# A nanobody against plant LYR motif-containing protein 2

The target is LYR motif-containing protein 2 from land plants (Embryophyta), possibly a single domain of it. The binding site is almost entirely helical, mixing hydrophobic side chains with charged and polar ones.

Target sequence: MDLQGFLLRARVLKLYRQALRAARKAPHDSRAELKQVIRQEMETNRDCKDRQKIRFLISEGTERLKGLTEMLGMQGHC

Starting nanobody: QVQLQESGGGLVQAGGSLRLSCAASGRTFAILVYGWYRQAPGKERELVATINIVGGPNYADSVRGRFTIARDNAKNTVYLQMNSLNPEDTAVYYCNARIFGLFSTHPHDYWGQGTQVTVSS

Backbone model:
Amino acid sequence: MDLQGFLLRARVLKLYRQALRAARKAPHDSRAELKQVIRQEMETNRDCKDRQKIRFLISEGTERLKGLTEMLGMQGHC
Amino acid sequence: QVQLQESGGGLVQAGGSLRLSCAASGRTFAILVYGWYRQAPGKERELVATINIVGGPNYADSVRGRFTIARDNAKNTVYLQMNSLNPEDTAVYYCNARIFGLFSTHPHDYWGQGTQVTVSS
Repeated sequence: MDLQGFLLRARVLKLYRQALRAARKAPHDSRAELKQVIRQEMETNRDCKDRQKIRFLISEGTERLKGLTEMLGMQGHC
Repeated sequence: QVQLQESGGGLVQAGGSLRLSCAASGRTFAILVYGWYRQAPGKERELVATINIVGGPNYADSVRGRFTIARDNAKNTVYLQMNSLNPEDTAVYYCNARIFGLFSTHPHDYWGQGTQVTVSS
């Protein structure tokens, strides 16, 4: 595996880890459900080898994680 | 992948109340936001209310104070309590569900078939 492939894989793993961490902030009744979705998407994309497609998916996933995090942070409003 | 079934529509007198229900099936475990939308004849579909996964509601100005949205995640159901109805509330009401997808490129919005609400004067 070349350096570029290693770095892309590391970014994917970091994104999944961040998404699972965000899911822990969800209401108790929804946490397991969100984690399941994230794990299923990880499994679905595990075998993707197209680096341009992987970069696109990372960019889209980053935006989707930002939206989820913002929604979950609204619980803390006073 | 998500199926939505509305119920509770019908004919009601002005000043009356109705409660709409929307039962979700399929991949309901990923629904972040439920919404109610409505479309009157000759008008564009408009947002009525949303409720997010943490229970935060949002309402269109035209229904604020009269309508209440609630979700019951155990039953995979969202409700719209409509009070103080007037003829301008007459429309087809649609349930919407937005699901979370981190990498997915398929549609994240799912719609019900709609239920007619008619308010007579």

All structures here are computed, so every effect on binding is a prediction rather than a measurement. Numbering runs sequentially along each chain, without an antibody scheme.

At the start, the binder's CDR1 and CDR2 loops touch target residues including P27, E33, V37 and M71, while CDR3 meets a surface that includes L15, L34, E41, G61 and R64. Each candidate mutates the reference, meaning the best binder so far, and is compared with it.

## CDR1, CDR2 and the CDR3 tip

How do F29N, L102V and F103N together look for binding?

Result: Poor; predicted binding deteriorates sharply, and no reliable complex emerges. In the reference, binder F29 rests on target E33 and V37, while binder L102 and F103 flank target G61. Losing so much hydrophobic surface may be the cause, but no single mutation can be blamed.

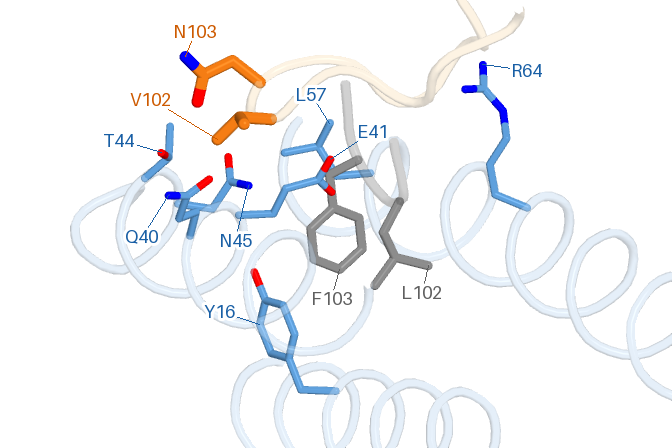
L102V and F103N overlaid on the reference pose near target Y16, E41 and L57, with old side chains gray, new ones orange and target residues blue. These views use one predicted model apiece and draw its polar contacts as dashes; some don't hold up in repeat predictions, and the text doesn't count them.

Does F29S with G56N help, hurt or leave binding unchanged?

Result: It helps in the prediction, and this candidate becomes the reference. The small serine only grazes target E33 and V37, and binder position 56 has no consistent contact before or after. Binder V54 gains target L72 and binder F103 settles against E41, while CDR3 loses target Y16 and L65. The binder may sit better overall, though neither mutation is tested alone.

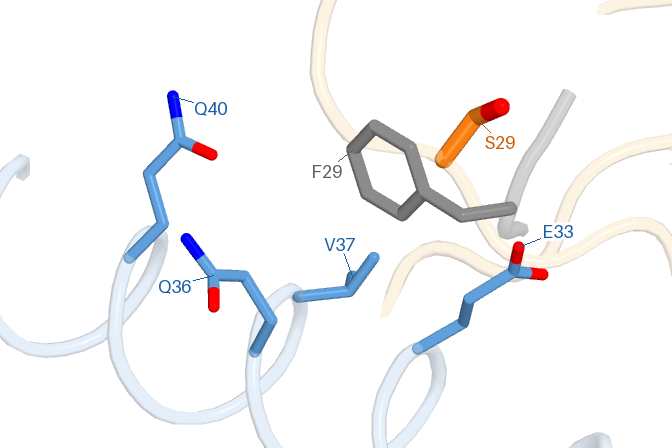
F29S beside target E33, Q36, V37 and Q40.

Is binding impaired by S29M, L102N and S104H?

Result: Yes, severely in the model, which finds no dependable pose. Binder L102 lies against target A19 and G61 in the reference, a nonpolar spot that probably suits asparagine poorly. Histidine also adds bulk where the binder's S104 backbone bonds to target R64.

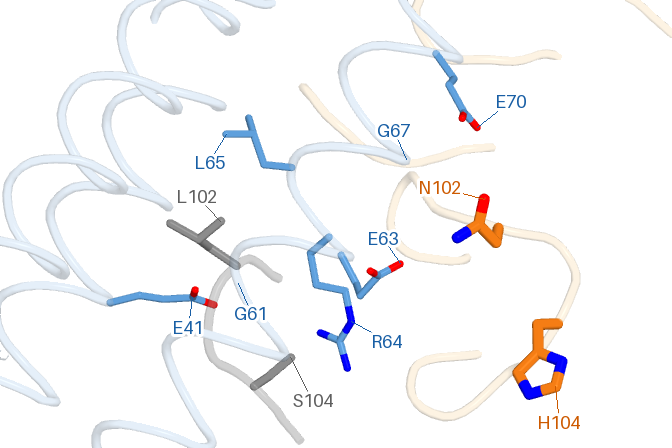
L102N and S104H overlaid on the reference pose near target E41, G61 and R64.

Is L102H with T105W deleterious to binding?

Result: Yes, it is predicted to be highly deleterious, and the placement is uncertain. A polar ring replaces the leucine against target A19 and G61. A bulky indole replaces a threonine whose backbone bonds to target R64. Either could unsettle the loop.

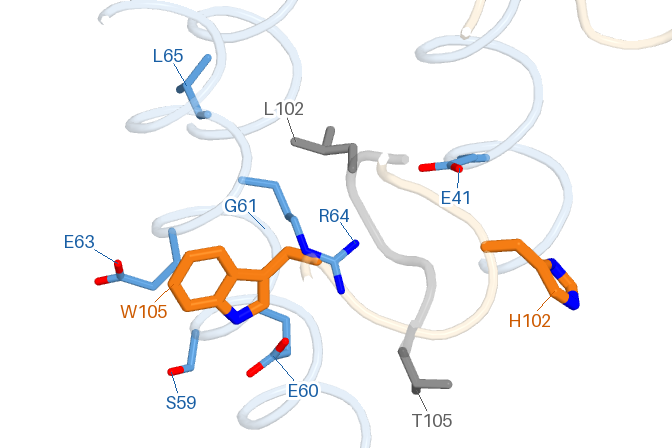
L102H and T105W overlaid on the reference pose near target E41, E60, G61 and R64.

Would F103Y be a gain or a loss for binding?

Result: A predicted loss. The ring keeps target E41, L57 and G61, but trades L15 for Y16, and its backbone hydrogen bond to E41 disappears. Binder L102 gains a backbone bond to target G61, while binder A30 loses target L34. The added hydroxyl seems to shift the ring out of a favorable seat.

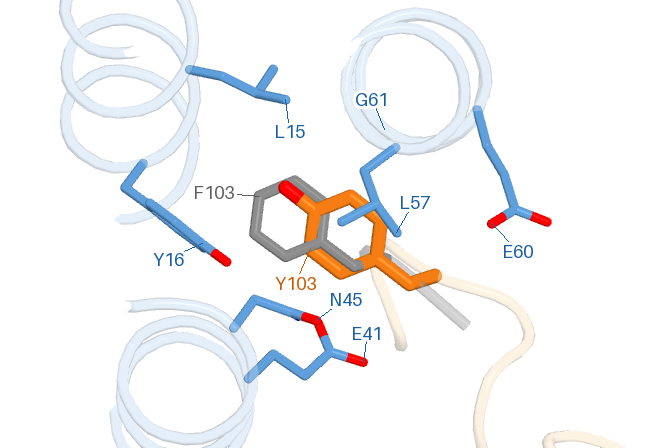
F103Y among target L15, Y16, E41, L57 and G61.

## CDR3 around target E41 and R64

Would G101R strengthen the binder's grip?

Result: Yes, the modeled grip strengthens, and G101R joins the reference. Glycine's backbone bond to target R64 gives way to only faint contact with E41 and R64, so the contacts do not explain the gain. Replacing glycine may stiffen the loop, or the positive charge may complement the target's acidic residues.

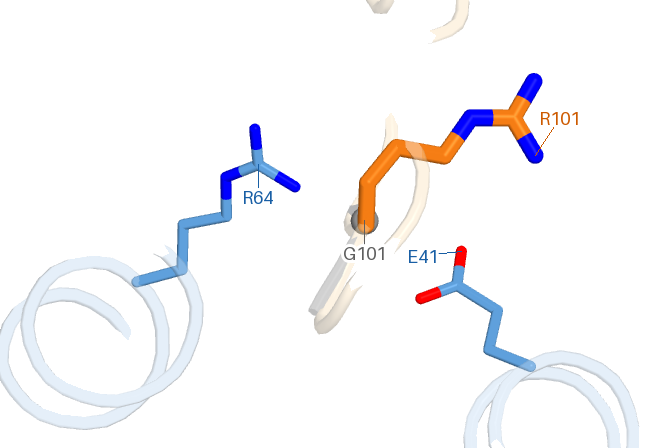
G101R near target E41 and R64.

How does T105P look for binding?

Result: Poor; computed binding declines. Threonine leans on target F56 in this reference, whereas proline merely brushes R64. Binder A30 also loses target E33. Proline restricts the backbone and lacks an amide hydrogen, so it may distort the loop.

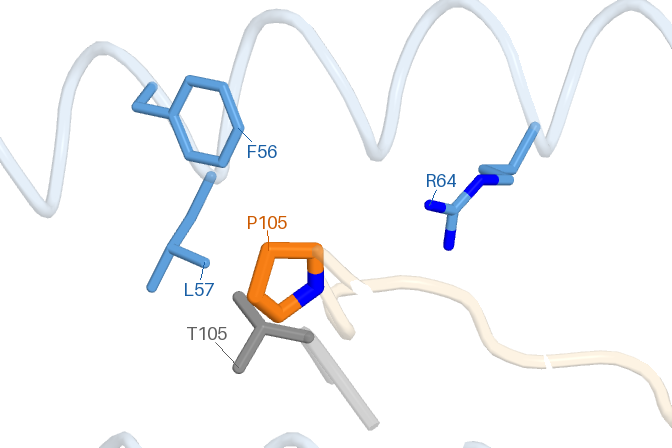
T105P near target F56, L57 and R64.

Is S29Y with F103W helpful, harmful or neutral?

Result: About neutral in the prediction, so the reference stays. Tyrosine, like serine, hardly reaches target E33 and V37. Tryptophan preserves phenylalanine's contacts, including target L15 and the backbone bond to E41, and extends to V12. Binder T28 gains target V37, but binder F100 loses R64. A larger ring appears to fit at 103, with no net benefit in this pairing.

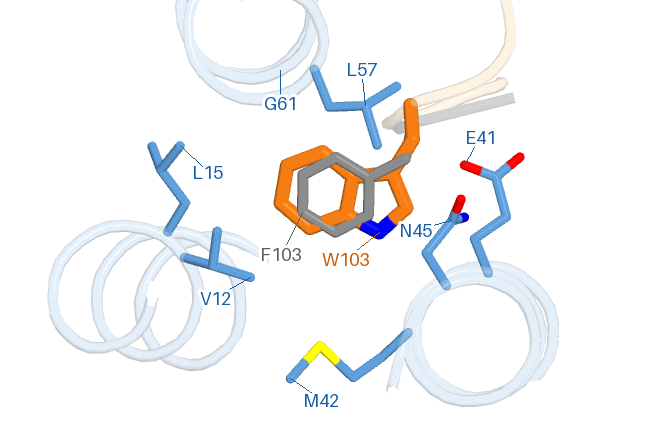
F103W among target V12, L15, E41, L57 and G61.

Is binding impaired by H108Y?

Result: Yes, the model has it impaired. Histidine scarcely meets target R64, while tyrosine lies against it. Aromatic rings often pair well with arginine, so this added contact leaves the decline unexplained.

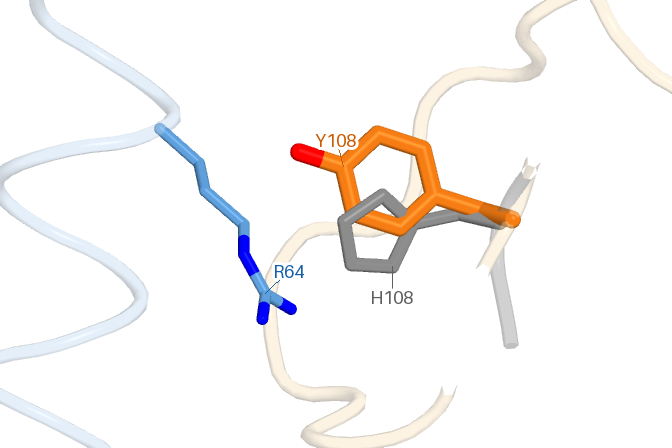
H108Y beside target R64.

## CDR2 and CDR3 across the site

Are V54P, F103I and T105S together deleterious?

Result: Yes, predicted binding falls steeply. Proline exchanges target P27 and L72 for M71. Isoleucine keeps target L57 and the backbone bond to E41, but moves from L15 and G61 toward V12, Y16 and N45. Serine gives up target F56. Binder A30 and I53 also lose contacts, suggesting a broad rearrangement that cannot be assigned to one mutation.

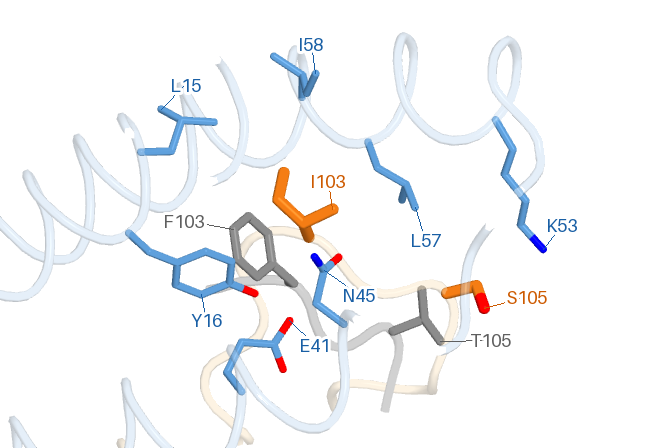
F103I and T105S near target L15, Y16, E41, K53 and L57.

Would I53F with F103Y be a gain or a loss?

Result: A large predicted loss, with no trustworthy pose. Binder I53 normally nestles among target S30, L34 and M71. F103Y is already unfavorable alone in an earlier reference, and enlarging position 53 may add to the strain.

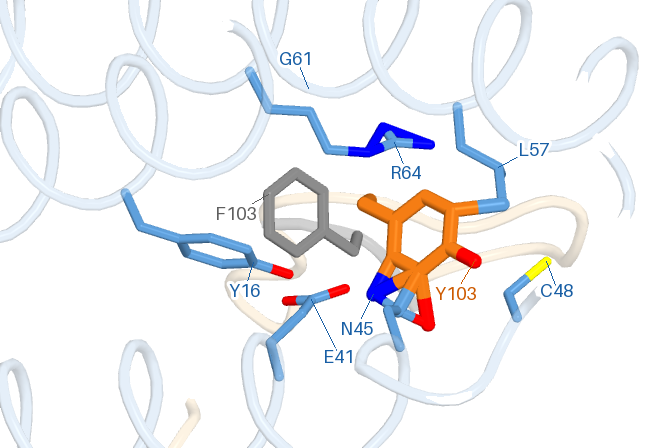
F103Y near target Y16, E41, L57 and G61.

Would H106G, H108Y and D109S together tighten the grip?

Result: Yes, computed binding strengthens, and all three enter the reference. Binder positions 106 and 109 make no lasting target contact before or after. Y108 now hydrogen-bonds to target R64, and the binder's S104 side chain to target E41, although binder N73 loses its bond to target D29. Since H108Y alone is unfavorable, its smaller neighbors may let the loop present the tyrosine differently.

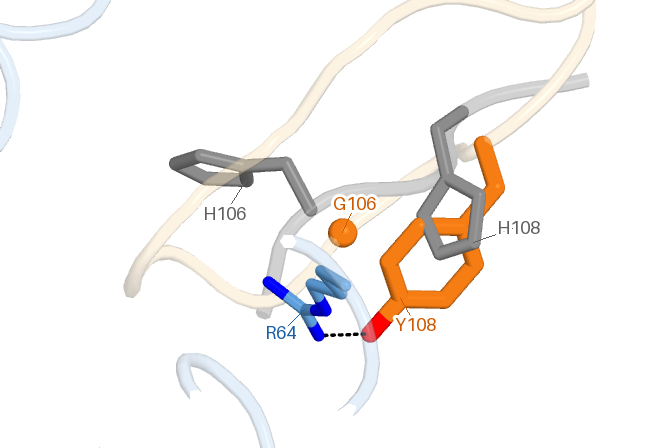
H108Y and H106G, with target R64.

How does I53Q look for binding?

Result: Very poor; predicted binding drops sharply and the pose becomes unreliable. This mutation alone puts a polar amide where isoleucine contacts target S30, L34 and M71. The leucine and methionine probably need a hydrophobic partner, since they offer a buried amide little hydrogen bonding.

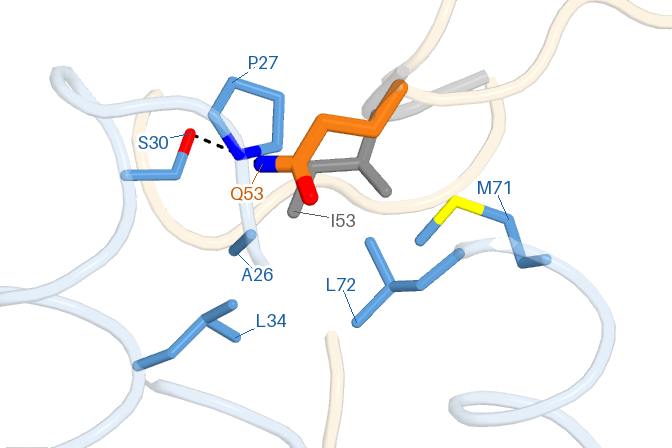
I53Q near target P27, S30, L34 and M71.

Does S104Y help, hurt or make no difference?

Result: It hurts in the model. Serine bonds to target E41 through both side chain and backbone, whereas tyrosine retains only the backbone bond to R64. Binder R101 gains a salt bridge to target E41 and binder N73 regains target D29, but binder V33 loses M71. The short hydroxyl seems better placed for E41 than one carried on a ring.

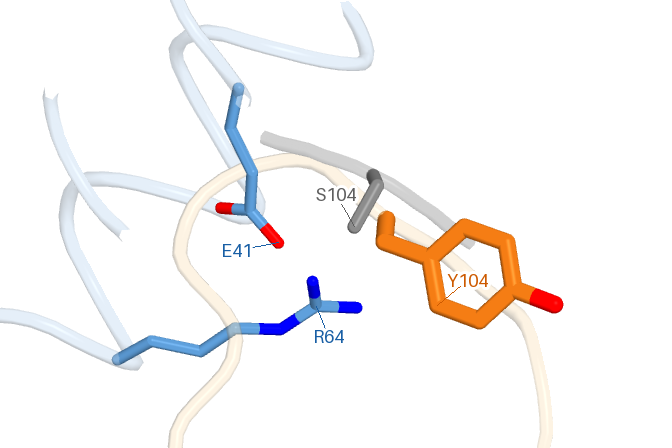
S104Y beside target E41 and R64.

Is binding impaired by I53F, S104G and Y108N?

Result: Yes, impairment is predicted. Phenylalanine keeps isoleucine's partners and spreads to target A26, P27, L68 and L72, while binder N52 and V54 lose M71 and L72, respectively. Glycine retains the backbone bonds but has no hydroxyl for target E41, and asparagine lets go of target R64. These losses may outweigh the broader packing, though the effects cannot be separated.

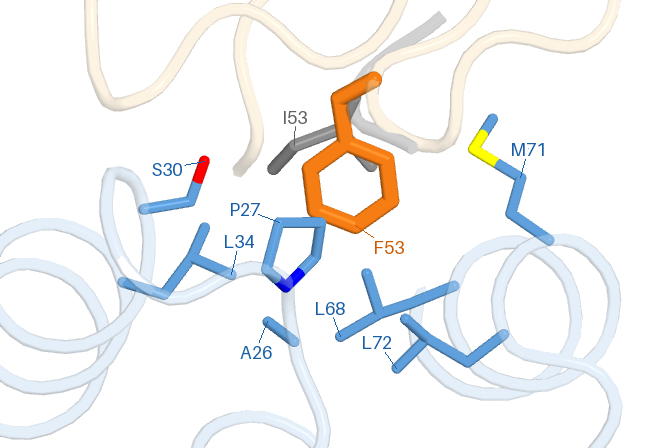
I53F among target A26, P27, S30, L34, L68, M71 and L72.

Is L102F deleterious to binding?

Result: Yes, strongly so in the prediction. Phenylalanine keeps target A19 and G61 and the backbone bonds to E41 and R64, and adds L15 and I38. The contacts alone do not explain the drop. Every candidate that replaces this leucine fares badly, suggesting that its shape matters as well as its hydrophobicity.

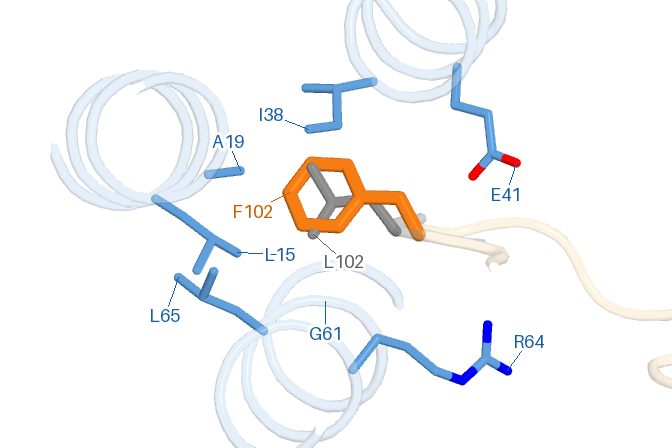
L102F among target L15, A19, I38, E41 and G61.

## The whole interface

The best design carries F29S, G56N, G101R, H106G, H108Y and D109S. Its predicted binding is far better than the starting nanobody's, and its interface is modeled with confidence.

Final nanobody: QVQLQESGGGLVQAGGSLRLSCAASGRTSAILVYGWYRQAPGKERELVATINIVGNPNYADSVRGRFTIARDNAKNTVYLQMNSLNPEDTAVYYCNARIFRLFSTGPYSYWGQGTQVTVSS

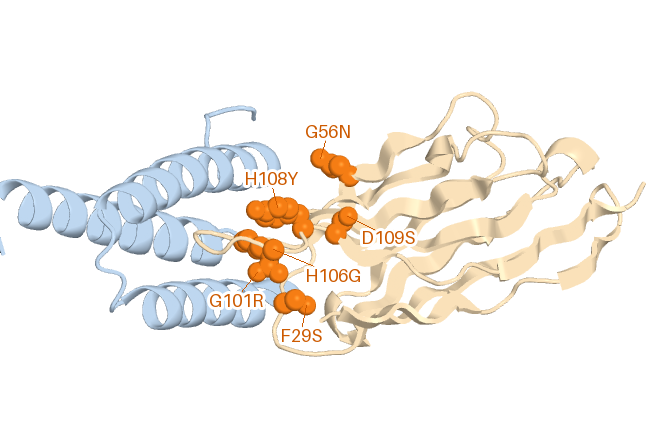
The final complex, with the target pale blue, the binder pale orange and side chains that differ from the start as orange spheres.

The predictions favor well-fitted hydrophobic side chains at the center: binder L102 against target A19 and G61, and binder F103 against L15, M42 and L57, with tryptophan apparently tolerated at 103. Binder I53 suits the target's L34 and M71. Binder F100, never varied, covers target L34, I38 and L68.

Target E41 and R64 anchor the polar side of the interface through bonds to the CDR3 backbone. Here the models prefer arginine to glycine at binder position 101, serine at 104 and threonine at 105. They favor Y108 when it comes with G106 and S109. Binder position 29 does not appear to need a large side chain.

The predictions argue against replacing binder L102, and against glutamine at 53, tyrosine at 103 or 104, and proline at 105. Extra contact does not by itself improve predicted binding to this target.